Researcher: A phenylalanine juts from a helix amid this site on a DUF1367 family protein from Methylobacteriaceae.

The target is MGARAMSDLSARCFIKRGTSLWAADMHADDFLRGIKDGSEVLVTIRRPRSVQHHRKLFALFAVVLEQTDRWADSTMLLEDLKLATGLFETRVSALTGMPYPVPASISFAAMSQDRFAAWYEKAIRVLSEHLGTDVETLSREVSAADAASTRRAA

Our starting minibinder is ELTEEERELAEELVDELAKMLIAEGIIEPDDEVVYRPFEKKGILKVAVMIITDDDVYYFLLSKN

Predicted starting complex, target first:
Amino acid sequence: MGARAMSDLSARCFIKRGTSLWAADMHADDFLRGIKDGSEVLVTIRRPRSVQHHRKLFALFAVVLEQTDRWADSTMLLEDLKLATGLFETRVSALTGMPYPVPASISFAAMSQDRFAAWYEKAIRVLSEHLGTDVETLSREVSAADAASTRRAA
Amino acid sequence: ELTEEERELAEELVDELAKMLIAEGIIEPDDEVVYRPFEKKGILKVAVMIITDDDVYYFLLSKN
């Protein structure tokens, strides 16, 4: 669990089984043992953040934006990529009757780590074809860019 | 490949962005920033990603 403002130091990891949450490790188990049986508790549930996957996606965008002028920024690239990879819903305009795509979210709340990883594999394939290179070559460039990126506090 | 001057300028652009977003309450001072400067057609650009508790933001900064 990475460092965060108020909640990260107190967060505990659980595995969902059916309608139950089970302690995923000794820290979660010890936390529960400190709560009296029969107590009411308020719980906030979040998926573990897929930070490493998002760092890889960021590096991919940096490589692509460096190599071509097709997209003005990461926002435009991401939107176009979502459409090209099928990560969208089709909506119908109430005013025109015309269908249009609405890109789906890739936020931590919207997408599990497994779904993100699968989508990323499709995304890098689409972009490698656009750049005229193979996935292995692009992946190596992405890994190098990720390693070279500067990380800091805001 | 980037000069020291370009790296310093990139840091300044990232600092300005972060300061503005903190002042507007969009990010917190301890949120993670990842950035990569590069030069394209004589223009310094900086790809930026900012990771918060709930979401990830992307920016591309330029200096003429």

Modeller: Every structure and outcome here is computed, not measured. Edited residues are always the binder's, and the partners they touch are the target's.

Researcher: In helix 1, V14 grazes R152 and D15 forms a salt bridge with it; loop residue D53 lies near the like-charged D8. Does V14->T/D15->S/D53->N change the binder's hold?

Modeller: Yes, it is predicted to loosen. T14 loses contact, S15 only hydrogen-bonds to R152, and N53 touches little. The lost charge pair may be responsible.

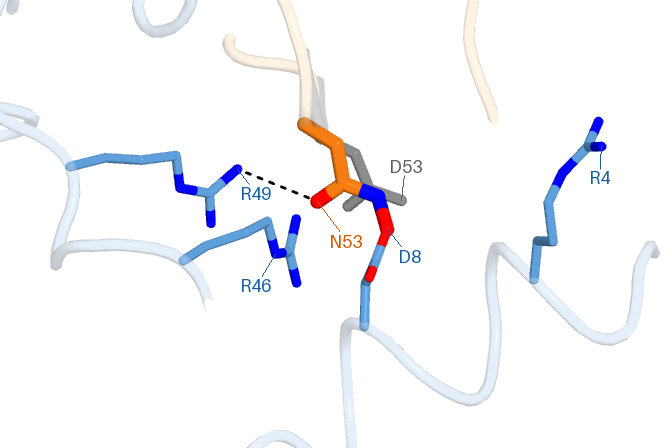
D53->N near target R4, D8, R46 and R49, with the old side chain gray, the new orange and target residues blue. Each close-up shows one of several predicted models, with close polar atoms joined by dashes; the discussion ignores those that don't recur across predictions.

Researcher: E32 in strand 1 pairs with R55, and loop residue D54 brushes R46 and F108. Does E32->N/D54->L bind more tightly?

Modeller: No, predicted binding is far weaker, with no reliable placement. Both edits remove acids near arginines, but the cause is unclear.

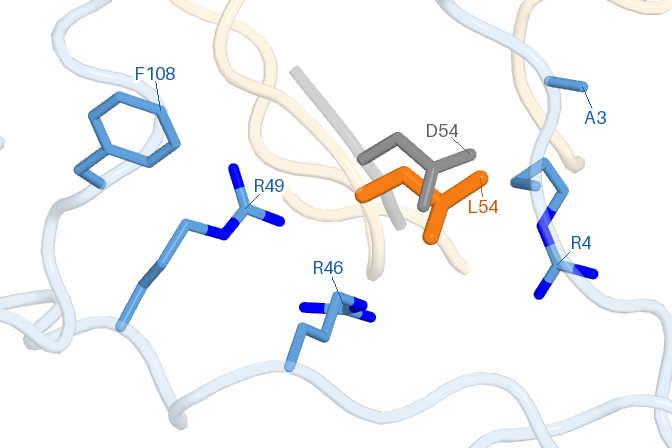
D54->L near target R46, R49 and F108.

Researcher: K40 bonds to D69 and nearby backbone. In strand 2, V48 grazes F58 and I51 rests on V51 and F108. Is K40->P/V48->Y/I51->H better or worse?

Modeller: Much worse, and the prediction finds no convincing pose. Proline may disrupt strand 1, and histidine may suit the greasy patch poorly.

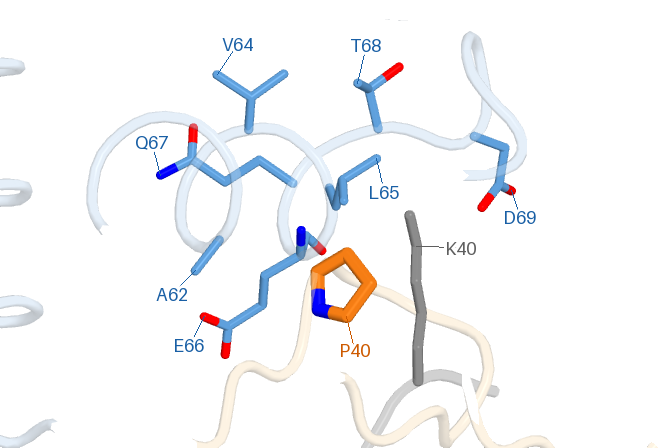
K40->P, overlaid on the earlier pose, near target L65, T68 and D69.

Researcher: D53 sits near D8, and V56 in strand 3 meets H54 and F108. Is D53->K/V56->I an upgrade?

Modeller: More of a predicted sidegrade. K53 touches little and I56 keeps the same partners, so removing that repulsion seems insufficient. The starting design remains the baseline.

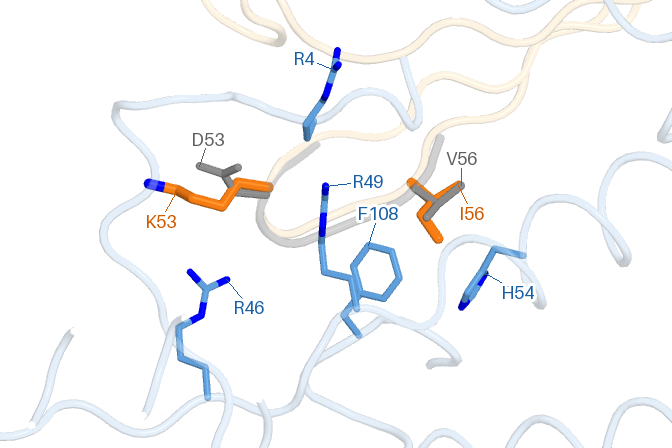
D53->K/V56->I near target R46, R49, H54 and F108.

Researcher: K40 pairs with D69, A47 touches F58, and D53 neighbours D8. Would K40->Y/A47->D/D53->S strengthen the grip?

Modeller: Yes, the modelled grip strengthens, making this the baseline. Y40 lies against D69, W71 and A72, hydrogen-bonding to D69's backbone. D47 keeps F58 and hydrogen-bonds to S74, while S53 bonds to R4. Ring packing and new polar contacts could both contribute.

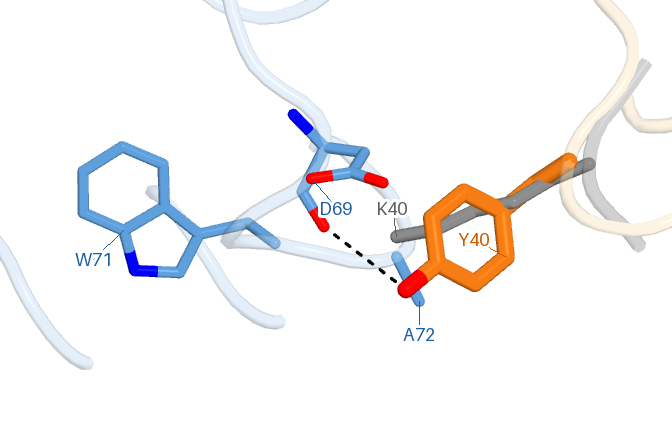
K40->Y near target D69, W71 and A72, with the old binder overlaid on the new pose.

Researcher: Loop residue D31 pairs with R4 and bonds to A154's backbone. Y35 bonds to T150's backbone and covers T150 and R152. What's the verdict on D31->E/Y35->V?

Modeller: Unfavourable, with weaker predicted binding. The backbone bonds survive, but E31 loses R4 and the smaller V35 no longer covers T150. Either could matter.

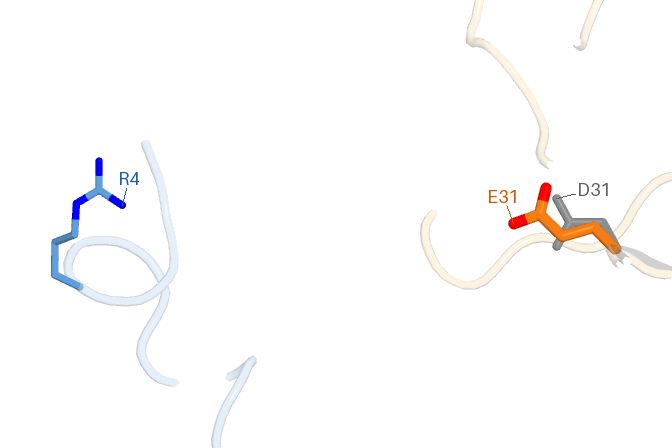
D31->E beside target R4.

Researcher: Loop residue I27 skims R4 and A154, while V34 lies against F58 and R151. Does I27->Y/V34->D hold on differently?

Modeller: Yes, the predicted hold drops sharply. Y27 reaches A154, but binder A18, I22 and D31 lose it. D34 pairs with R151, yet its charge probably sits badly against F58.

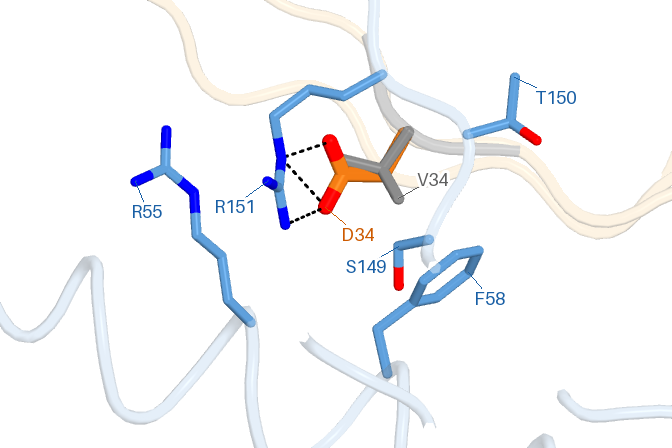
V34->D among target R55, F58 and R151.

Researcher: F38 in strand 1 touches D73, and Y40 spans D69, W71 and A72. Does F38->I/Y40->I bind more tightly?

Modeller: No, computed binding is weaker. I38 shifts to E66 and I40 merely brushes L65. Branched side chains seem unable to replace rings along this target loop.

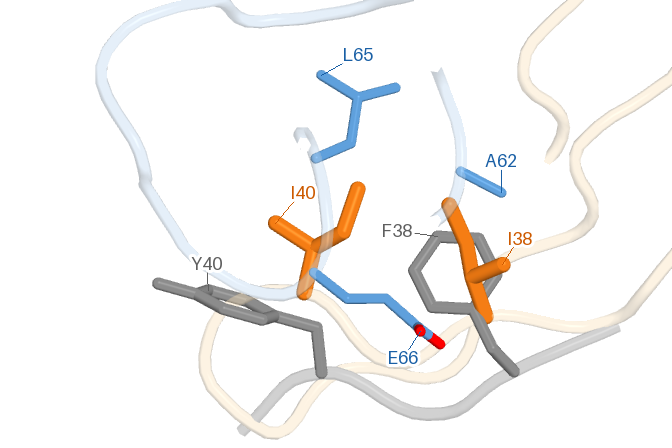
F38->I/Y40->I near target A62, L65 and E66, with the old binder overlaid on the new pose.

Researcher: E11 in helix 1 pairs with R152, R36 touches A62, and D47 meets F58 and S74. Better or worse with E11->Q/R36->H/D47->T?

Modeller: Far worse, by prediction. H36 keeps A62 and T47 keeps F58, but the R152 salt bridge and S74 hydrogen bond vanish, plausibly costing two anchors.

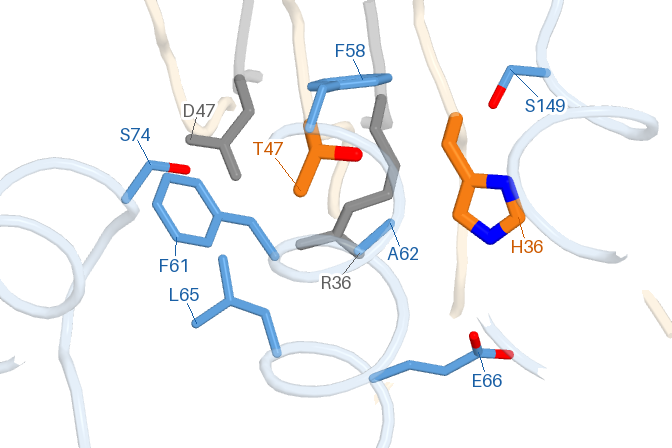
R36->H/D47->T near target F58, A62 and S74.

Researcher: Loop residue E28 pairs with R4, F38 touches D73, and V48 grazes F58. Is E28->G/F38->N/V48->S an upgrade?

Modeller: No, a large predicted downgrade, without a trustworthy pose. Shrinking two hydrophobic strand residues might destabilize the binder's sheet, and glycine cannot pair with R4.

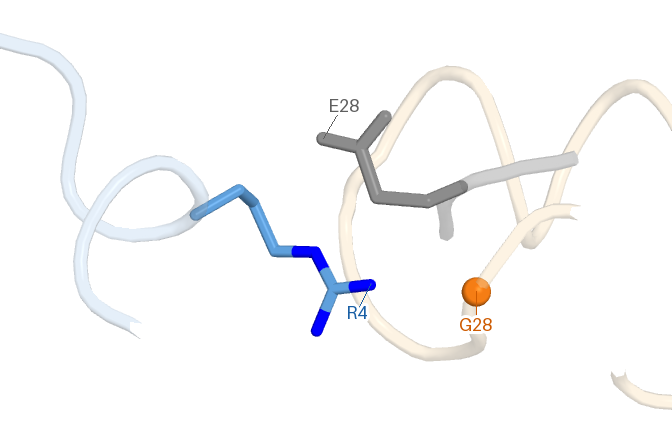
E28->G, overlaid on the earlier pose, beside target R4.

Researcher: V33 bonds to R152's backbone and touches A154. Binder Y58 in strand 3 hydrogen-bonds to H54 and contacts target F58 and I106. Would V33->I/Y58->H strengthen the grip?

Modeller: No, the modelled grip weakens. I33 bonds to R151 instead, and H58 hardly reaches H54. The strand pairing slips by one residue, probably explaining why binder E11 and D15 lose R152.

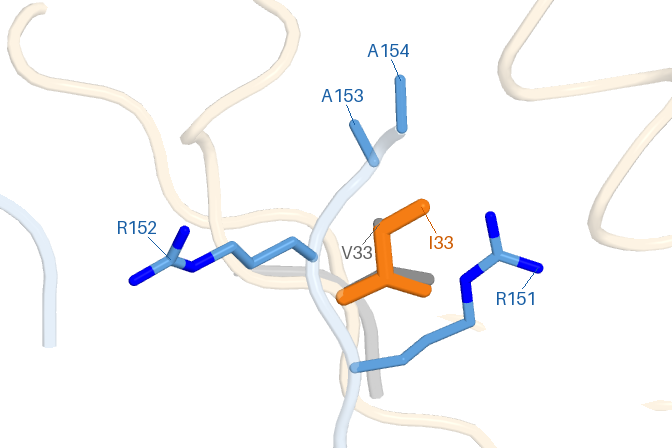
V33->I along target R151, R152, A153 and A154.

Researcher: E32 forms salt bridges with R55 and R151, and F38 touches D73. What's the verdict on E32->L/F38->H?

Modeller: Favourable: predicted binding improves, and both edits join the baseline. L32 lies against R151, while H38 keeps D73 and hydrogen-bonds to A72's backbone. Those salt bridges appear dispensable, and a polar ring may suit this loop.

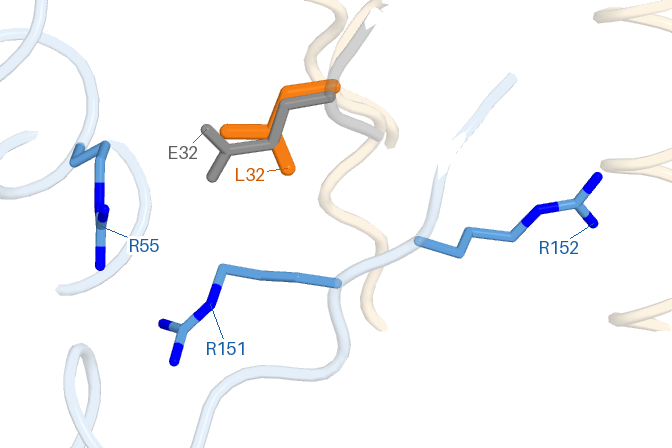
E32->L near target R55, R151 and R152.

Researcher: D31 and V33 make backbone bonds to A154 and R152 respectively, and V33 nestles against both. Does D31->L/V33->Y alter the hold?

Modeller: Yes, it slackens in the prediction. Both positions keep their contacts, though binder A18 loses A154. Tyrosine may crowd the target's tail, but the contacts explain little.

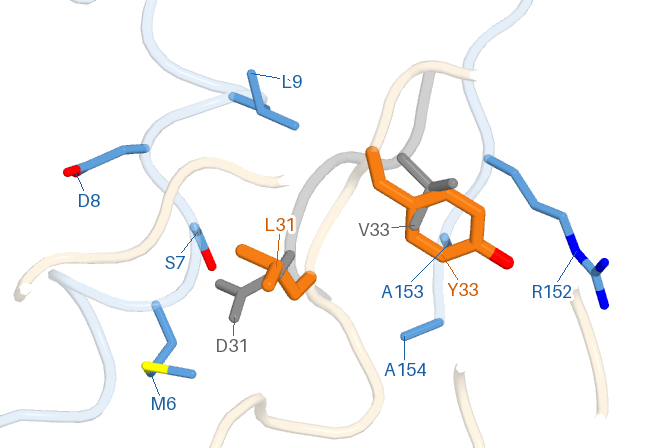
D31->L/V33->Y near target R152, A153 and A154.

Researcher: V14 now leans on R152, and V34 on F58 and R151. Does V14->I/V34->W bind more tightly?

Modeller: Yes, it is predicted to, and becomes the baseline. I14 keeps R152, while W34 adds R55 to F58 and R151. A broad ring plausibly suits this space between a phenylalanine and two arginines, though I14 may share the credit.

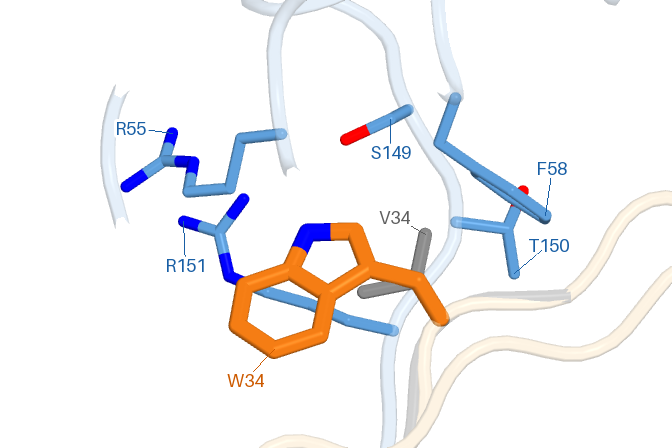
V34->W among target R55, F58 and R151.

Researcher: D15 pairs with R152, and Y35 runs along T150, R151 and R152. Is D15->Y/Y35->E better or worse?

Modeller: Much worse, as modelled. Y15 finds no steady partner, and E35 only grazes F58, losing the backbone bond to T150. The target's terminal strand probably loses support from both positions.

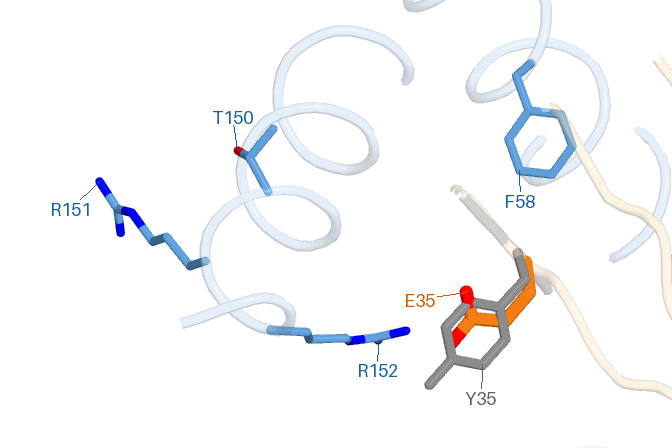
Y35->E near target F58, T150, R151 and R152.

Researcher: Loop residue D30 has no steady partner, R36 meets A62 and E66, and binder Y58 touches I106 and hydrogen-bonds to H54. Is D30->N/R36->K/Y58->W an upgrade?

Modeller: No, a predicted downgrade. N30 stays unengaged, and K36 keeps E66 but trades A62 for F58. W58 spreads over L57, F58, F61, S74 and I106 yet loses H54, so extra packing may not replace that hydrogen bond.

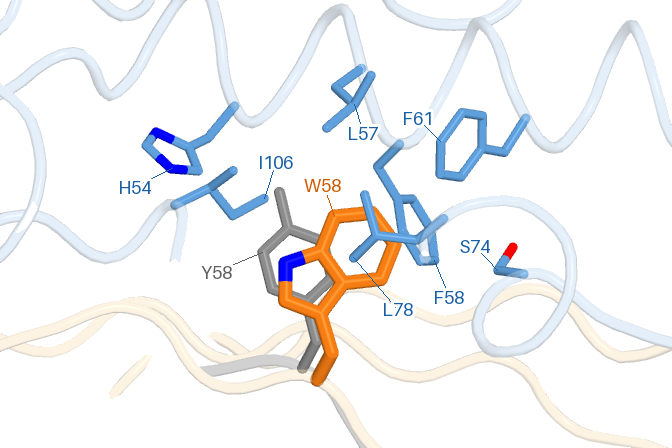
Binder Y58->W among target H54, L57, F58, F61 and I106.

Researcher: E11 pairs with R152, and V56 touches H54, S107 and F108. Would E11->A/V56->I strengthen the grip?

Modeller: No, it is expected to weaken. A11 scarcely reaches R152, and I56 loses S107. Since V56->I appeared in a neutral variant earlier, the missing salt bridge is the likelier cause.

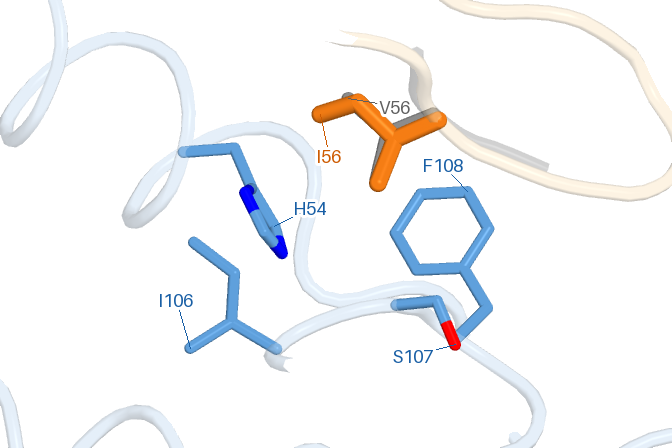
V56->I near target H54, S107 and F108.

Researcher: H38 touches D73, Y40 spans D69 to A72, and D47 meets F58 and S74. What's the verdict on H38->Y/Y40->K/D47->E?

Modeller: Strongly unfavourable in the prediction. E47 keeps both partners and K40 pairs with D69, but W71 goes uncovered and Y38 hardly touches anything. Binder K45 also loses packing against A72 and D73, suggesting poorer cover of that loop.

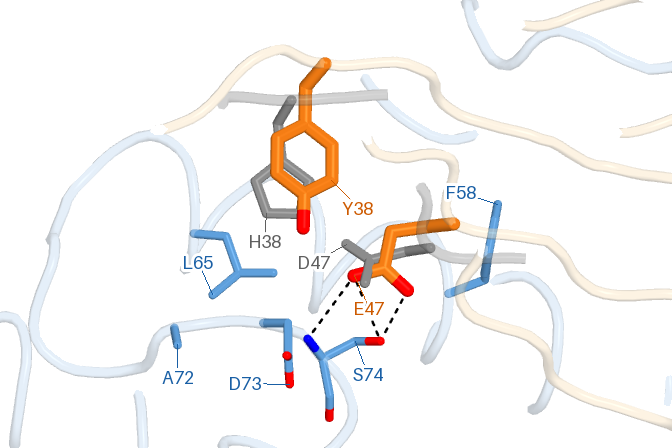
H38->Y/D47->E near target F58, A72, D73 and S74.

Researcher: Which design comes out best?

Modeller: The one carrying V14->I/E32->L/V34->W/F38->H/K40->Y/A47->D/D53->S, with a confidently modelled interface and far better predicted binding than the start.

Its sequence is ELTEEERELAEELIDELAKMLIAEGIIEPDDLVWYRPHEYKGILKVDVMIITSDDVYYFLLSKN

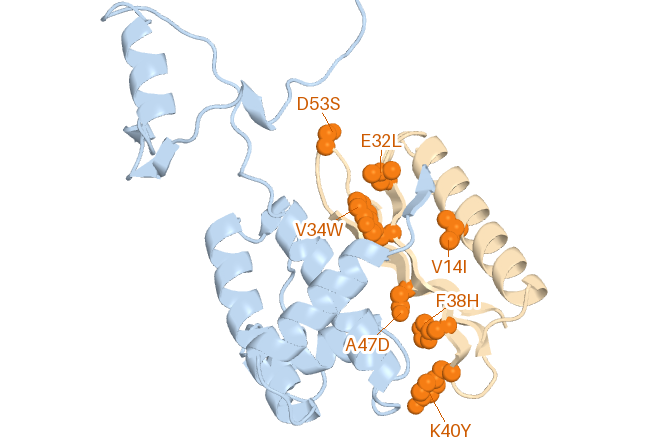
The final complex, with the target pale blue, the binder pale orange and changed side chains as orange spheres.

Researcher: What does this target want from a binder?

Modeller: The predictions favor backbone pairing from binder positions 31, 33 and 35 to target A154, R152 and T150, with valine at 33, tyrosine at 35, and acids at 11 and 15 facing R152. They favor a large ring at 34 against target F58, R55 and R151. Along target D69 to S74, they favor histidine at 38, tyrosine at 40 and aspartate at 47, with arginine at 36 reaching E66. Binder M49, I51 and V56 supply hydrophobic cover around target H54 and F108, and binder Y58 hydrogen-bonds to H54.

They argue against acids at 34 or 35, bulk at 33, proline in strand 1, and giving up the R152 salt bridges or H54 hydrogen bond. Because the edits come in groups, each single-position preference remains an inference.